# Editing a nanobody against a Defluviitalea DUF2508 protein

Target, a DUF2508 family protein from Defluviitalea (possibly one domain of it): MDLRTQWSSQYVHLDDQCLLSEIDKVKKDVESTQKWIEELENKKDSVEYLHKKMAKLAFGFAREKHQILSQEAHRRGLIS

Starting nanobody, numbered sequentially along its chain: QVQLQESGGGLVQAGGSLRLSCAASGRTFGIYVMGWFRQAPGKEREFVAAVMWSDGRAYYADSVKGRFTISRDNAKNTVFLQMNSLKPEDTAVYYCAGLYRVSSGGTETPVGYWGKGTQVTVSS

A model of the two together, with the target as the first chain:
Amino acid sequence: MDLRTQWSSQYVHLDDQCLLSEIDKVKKDVESTQKWIEELENKKDSVEYLHKKMAKLAFGFAREKHQILSQEAHRRGLIS
Amino acid sequence: QVQLQESGGGLVQAGGSLRLSCAASGRTFGIYVMGWFRQAPGKEREFVAAVMWSDGRAYYADSVKGRFTISRDNAKNTVFLQMNSLKPEDTAVYYCAGLYRVSSGGTETPVGYWGKGTQVTVSS
């Protein structure tokens, strides 16, 4: 079962308020991980920079989750 | 104030298996992703595998796909790396890594942590 199918089956059971709340949380994850990746580029001489790979994975995961949640909210007519 | 402690390293012959564990302590919430890196002598530390804490989605470096499996136990705040079909090229110090959401002043900030490492040696 791919991730998009797994997420879609979970999200159809959320009520509208929970769905919109989850979208907001995931949007914040996208923003914070993107900012952290940018900050890590300024720290190339530190061990903290070595987390960049995991930071990029977290960003991609959050972006994909946001897309799937937004597709469900759009299907319900909650967003355009 | 997160401590990551690896275990399960050792000496194994080529073709063998090892299972690494990494237990997180000090903070039991906020884990976003956990994973494994490795560093062979004279080389840069490289990514091996990661697992997303919320749903268990796993990611692997191409060099270990099909041989290594990452998993987690949410109740024990522990991530595992099952290493099968080991090769001499897998010889390295293996480091646990964790990315946490840490709240400060109403803002959540990602914070990264490293374990101390565990030696894996694969003899030919």

All structures and binding outcomes here are computed predictions, not laboratory measurements.

## 1. What does G98D in the nanobody's CDR3 do?

Result: G98D is a large predicted loss and is dropped. The glycine lies just within reach of target H51 and M54, while the variant has no reliable bound structure. There may be no room here for a charged side chain.

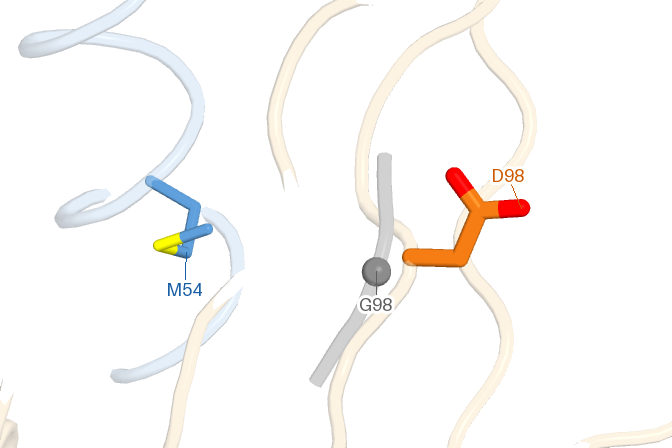
G98D beside target M54, with the old side chain gray, the new one orange and target residues blue. The close-ups each come from a single predicted structure, whose polar contacts are dashed; some don't hold up in repeat predictions, and the text doesn't count them.

## 2. How does Y32K+G98N+L99F fare?

Result: This variant is a far poorer predicted binder, so the starting design stays. Y32 in CDR1 rests against target D29, T33 and A58, and L99 in CDR3 against target W36, M54 and A55. No convincing complex forms after the edits. Position 98 again loses its glycine, but any of the three could be responsible.

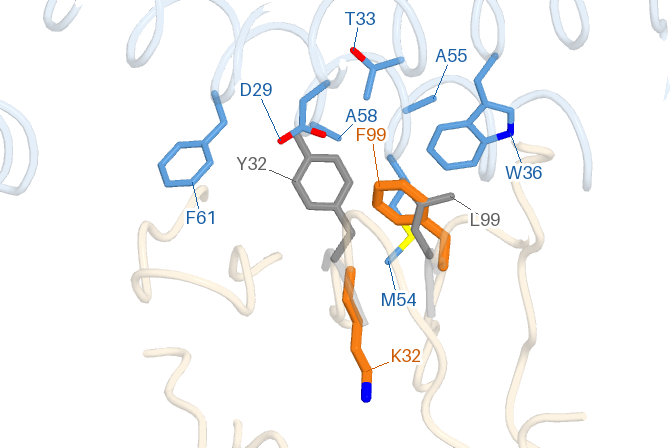
L99F and Y32K among target D29, T33, W36, M54, A55 and A58.

## 3. What happens with D55E in CDR2?

Result: The variant is predicted to bind more tightly and becomes the best design so far. Aspartate hydrogen-bonds to target W7 and touches F61. Glutamate gives up that bond, keeps the F61 contact and forms a salt bridge with target K65. Its extra methylene probably brings the charge within reach of the lysine.

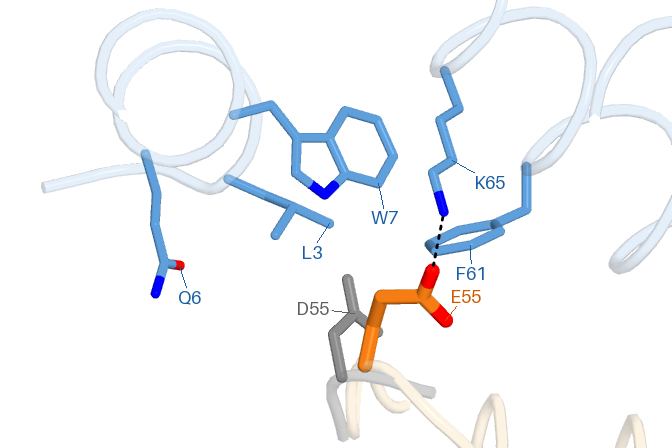
D55E near target W7, F61 and K65.

## 4. What is the effect of Y32F+V33I+P110F?

Result: The modelled interface improves, and all three edits are carried forward. In CDR1, F32 keeps target D29 and A58 but loses T33, while the larger I33 adds target A58 to its M54 contact. In CDR3, F110 retains proline's contacts with target S32 and W36, adds T33 and makes a backbone hydrogen bond to W36.

Nearby, nanobody A50 gains target M54 and L99 gains target H51, while M52 loses target L57. Fuller nonpolar packing may explain the gain, though this variant cannot apportion it.

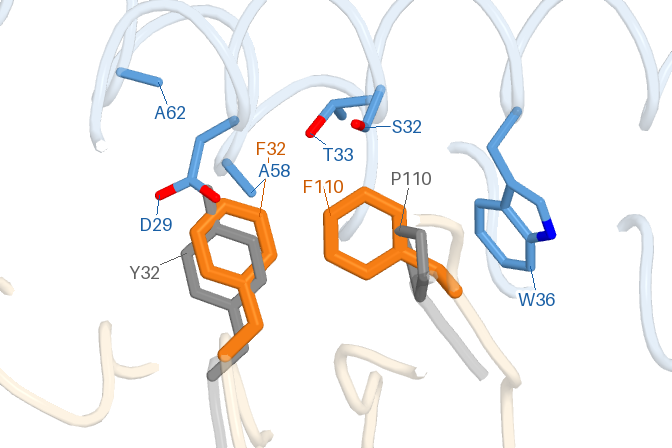
P110F and Y32F with target D29, S32, T33, W36 and A58.

## 5. How does M52V+R57M+R101D compare?

Result: It is expected to be a much weaker binder and is discarded. In CDR2, M52 touches target A58 and F61, and R57 touches target L3 and F61. In CDR3, R101 forms a salt bridge with target D29. The variant has no dependable placement on the target. Facing D29 with another acid could be repulsive, but the edits are not tested separately.

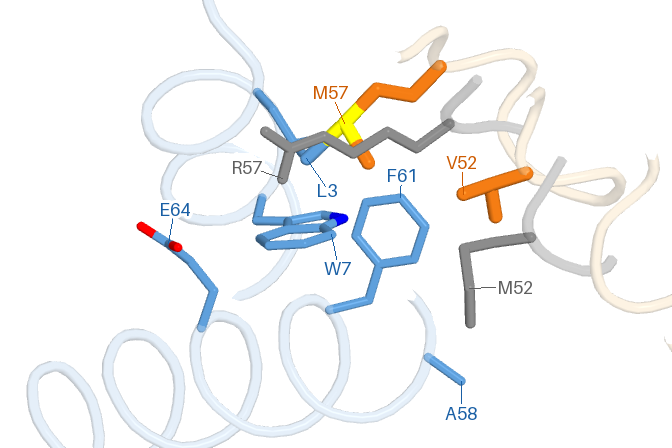
R57M and M52V near target L3, A58 and F61.

## 6. What does A50P in CDR2 do?

Result: The modelled interface deteriorates sharply, so alanine stays. A50 sits against target M54, whereas the proline variant yields no reliable complex. Proline lacks a backbone NH and may distort the strand that supports CDR2.

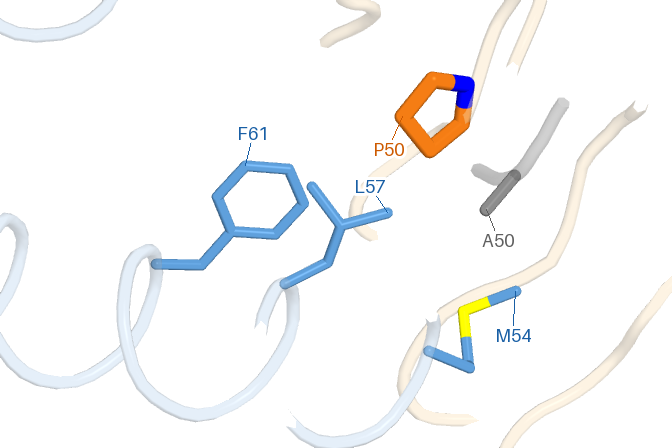
A50P beside target M54, L57 and F61.

## 7. What comes of F32Y+E55D+E108D?

Result: The combination is a large predicted loss and is not kept. In the best design so far, F32 touches target D29 and A58, E55 pairs with target K65, and E108 in CDR3 makes a backbone hydrogen bond to target S32. With a hydroxyl added and both acids shortened, no trustworthy arrangement emerges, leaving the individual effects unclear.

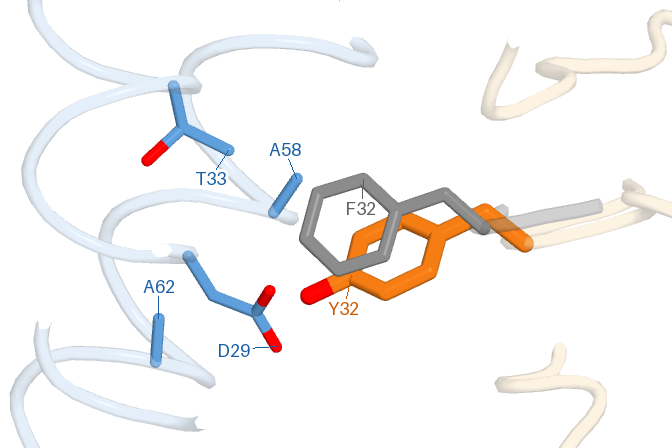
F32Y with target D29, T33, A58 and A62.

## 8. How does G112H in CDR3 fare?

Result: G112H is predicted to bind far more weakly, and glycine is retained. G112 only grazes target W36 and H51, and the variant finds no settled binding position. A histidine ring may crowd those residues, or the loop may need glycine's flexibility.

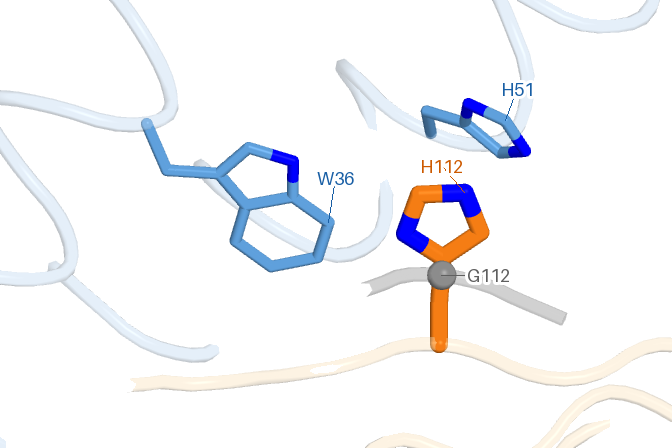
G112H next to target W36 and H51.

## 9. What happens with A97L in CDR3?

Result: Predicted binding is about unchanged, and the edit is not adopted. Leucine keeps alanine's contact with target M54 and adds H51. However, three hydrogen bonds disappear: nanobody F110 to target W36, Y113 to target H51, and W114 to the backbone of target V47. The added packing and lost bonds may cancel out.

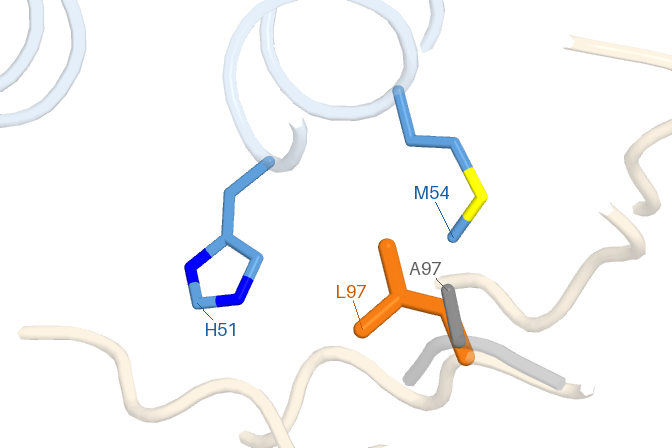
A97L against target H51 and M54.

## 10. What does E55D do on its own?

Result: The variant is a much poorer predicted binder, so E55 remains. Glutamate touches target F61 and pairs with K65, while aspartate leaves no credible complex. This supports the value of the longer acid and could suffice to explain variant 7. Yet the starting design binds in the model with D55, so the size of the loss seems to depend on the other edits now present.

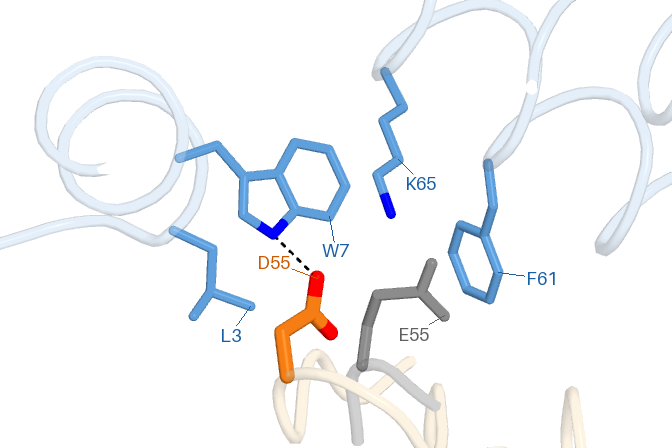
E55D near target W7, F61 and K65.

## 11. What is the effect of R57L+L99V+G112A?

Result: The modelled interface deteriorates greatly, and the edits are dropped. The nanobody shifts on the target. Position 57 trades target L3 and F61 for Q6, W7 and Q10. The shorter V99 keeps target W36 and M54 but loses H51 and A55, while A112 presses on target W36, H51 and M54.

Nanobody I33 and A50 move from target M54 to F61. The new contacts apparently do not make up for the displaced ones, and no single edit can be blamed.

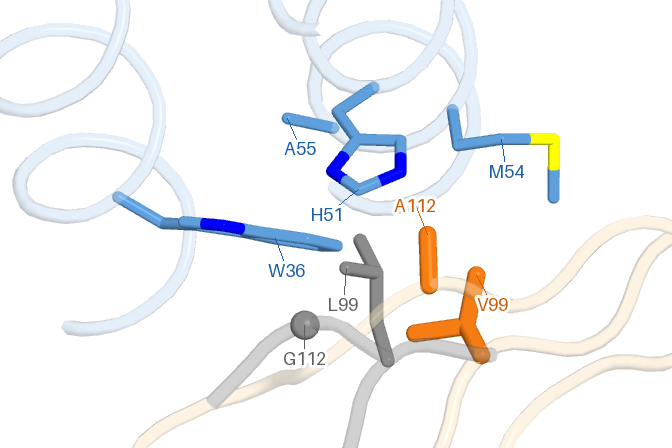
L99V and G112A among target W36, H51, M54 and A55.

## 12. How does E108Q in CDR3 compare?

Result: E108Q is a predicted gain and becomes the best design so far. Glutamate offers only a backbone hydrogen bond to target S32. Glutamine lies against target K28 and S32 and hydrogen-bonds to D29 and S32, and nanobody F32 picks up target T33. A neutral amide probably suits this spot because it can donate a hydrogen bond to D29, which an acid would repel.

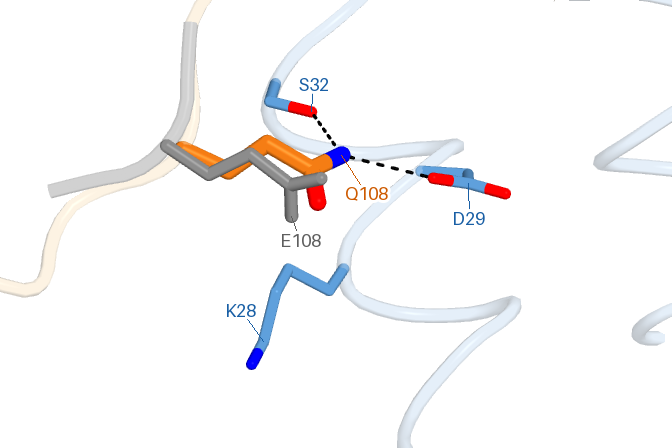
E108Q with target K28, D29 and S32.

## 13. What comes of I31R+Q108D+F110P?

Result: This variant is expected to be a far weaker binder and is set aside. Position 31 in CDR1 has no lasting target contact either way. D108 loses glutamine's hydrogen bonds and only brushes target S32, while P110 keeps just its packing against target W36. This stretch of CDR3 loses much of its hold, though each edit's share is unknown.

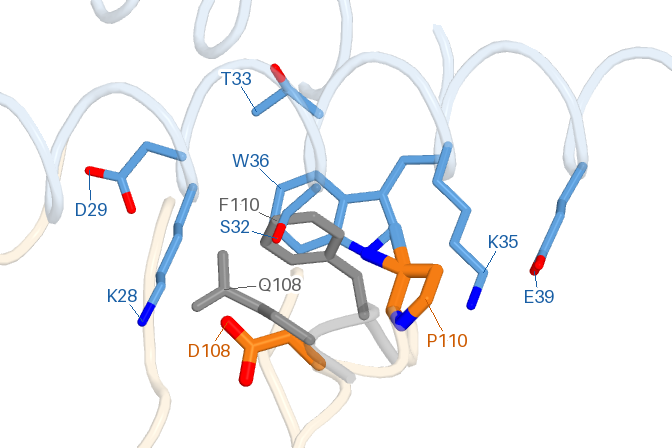
F110P and Q108D near target K28, D29, S32, T33 and W36.

## 14. What does F110P do on its own?

Result: F110P is predicted to bind more weakly, so phenylalanine stays. Proline still touches target S32 and W36 but loses T33 and the backbone hydrogen bond to W36. Nanobody I33 also loses target A58. This suggests that F110 contributes to the gain in variant 4, and that its removal explains only part of the loss in variant 13.

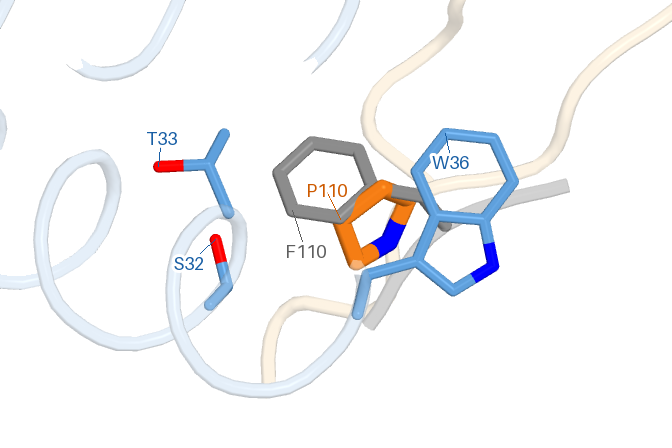
F110P against target S32, T33 and W36.

## 15. How does I33P in CDR1 fare?

Result: I33P brings a large predicted loss and is rejected. Isoleucine covers target M54 and A58, but with proline the complex cannot be placed with confidence. The ring likely both removes packing and strains the backbone at the end of CDR1.

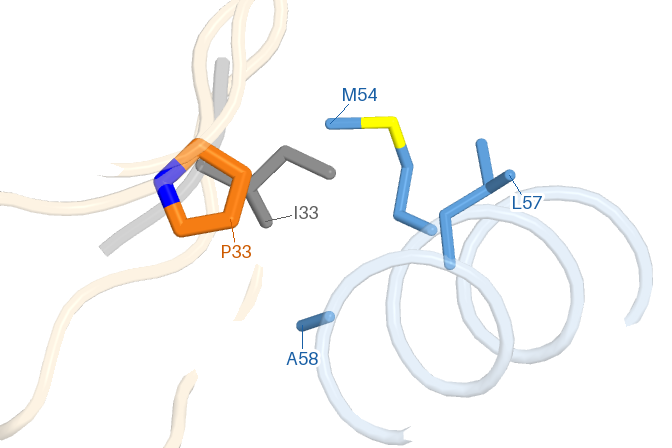
I33P beside target M54, L57 and A58.

## 16. What happens with I31R alone?

Result: The variant is a poorer predicted binder, and isoleucine is kept. Neither residue makes a persistent contact with the target, so the contacts do not explain the loss.

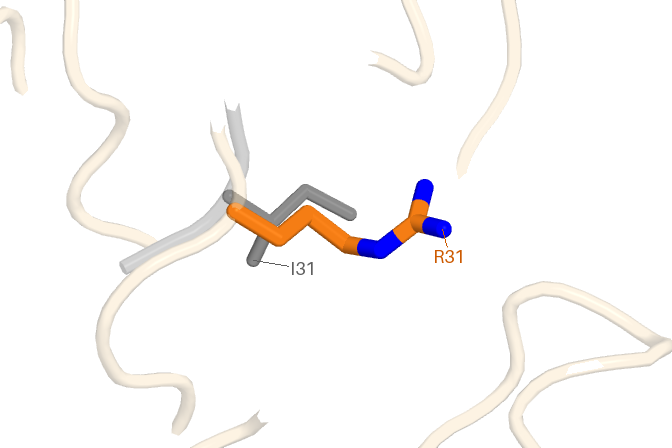
I31R, with no target residue close enough to be drawn.

## 17. What is the effect of G35S+Y59I+Y113N?

Result: The modelled interface deteriorates severely, and none of the edits is retained. S35 in CDR1 loses glycine's faint contact with target M54, and N113 in CDR3 loses tyrosine's backbone hydrogen bond to target H51. In CDR2, I59 keeps target L57 and adds F61.

The nanobody shifts, with I33 and A50 again leaving target M54 for F61, as in variant 11. That slide may underlie the loss, but which edit causes it is unresolved.

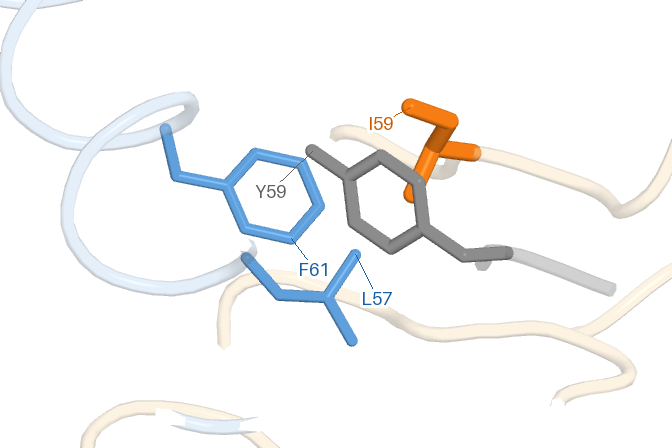
Y59I with target L57 and F61.

## 18. What does I33L in CDR1 do?

Result: I33L is expected to be a weaker binder and is not carried forward. Leucine keeps target M54 but misses A58. Three neighbouring contacts also go: nanobody F32 with target T33, A50 with target M54, and M52 with target A58. The two side chains are the same size, so isoleucine's branching near the backbone probably fits better.

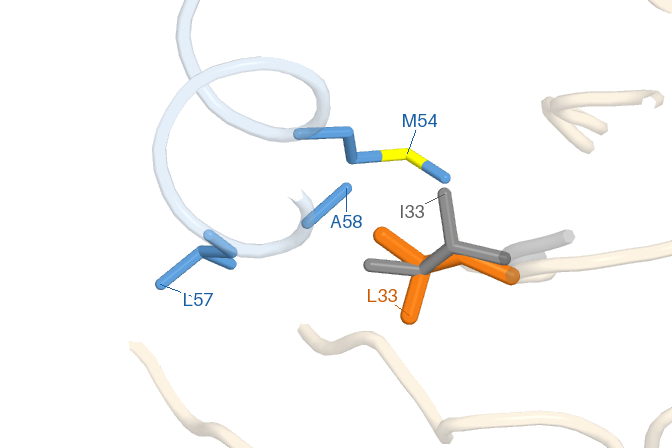
I33L beside target M54, L57 and A58.

## What does this target want from a binder?

The best design overall is variant 12, which carries Y32F+V33I+D55E+E108Q+P110F and is a far better predicted binder than the starting nanobody.

Final sequence: QVQLQESGGGLVQAGGSLRLSCAASGRTFGIFIMGWFRQAPGKEREFVAAVMWSEGRAYYADSVKGRFTISRDNAKNTVFLQMNSLKPEDTAVYYCAGLYRVSSGGTQTFVGYWGKGTQVTVSS

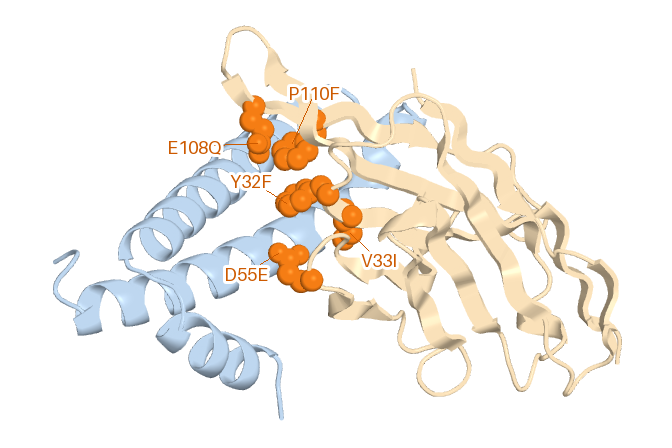
The final complex, with the target pale blue, the nanobody pale orange and the side chains that differ from the start as orange spheres.

The predictions favor nonpolar cover for the target's helical surface around M54, supplied by nanobody I33, F37, A50, A97 and L99. Beside it, nanobody F32 and M52 meet target A58, M52 and R57 meet target F61, and F47 and Y59 meet target L57. Framework R45 and W114 lie against target L50. Single edits support isoleucine over leucine or proline at 33, and phenylalanine over proline at 110, against target S32, T33 and W36.

At the edges, the predictions favor polar side chains of matching length and charge: glutamate at 55 to reach target K65, and neutral glutamine at 108 to hydrogen-bond with target D29 and S32. Nanobody R101 also pairs with target D29, though it is never changed alone.

They disfavor aspartate at 55 or 98, histidine at 112, proline at 50 and arginine at 31, as well as combinations that slide nanobody I33 and A50 off target M54. Extra bulk at 97 adds a contact but brings no predicted benefit.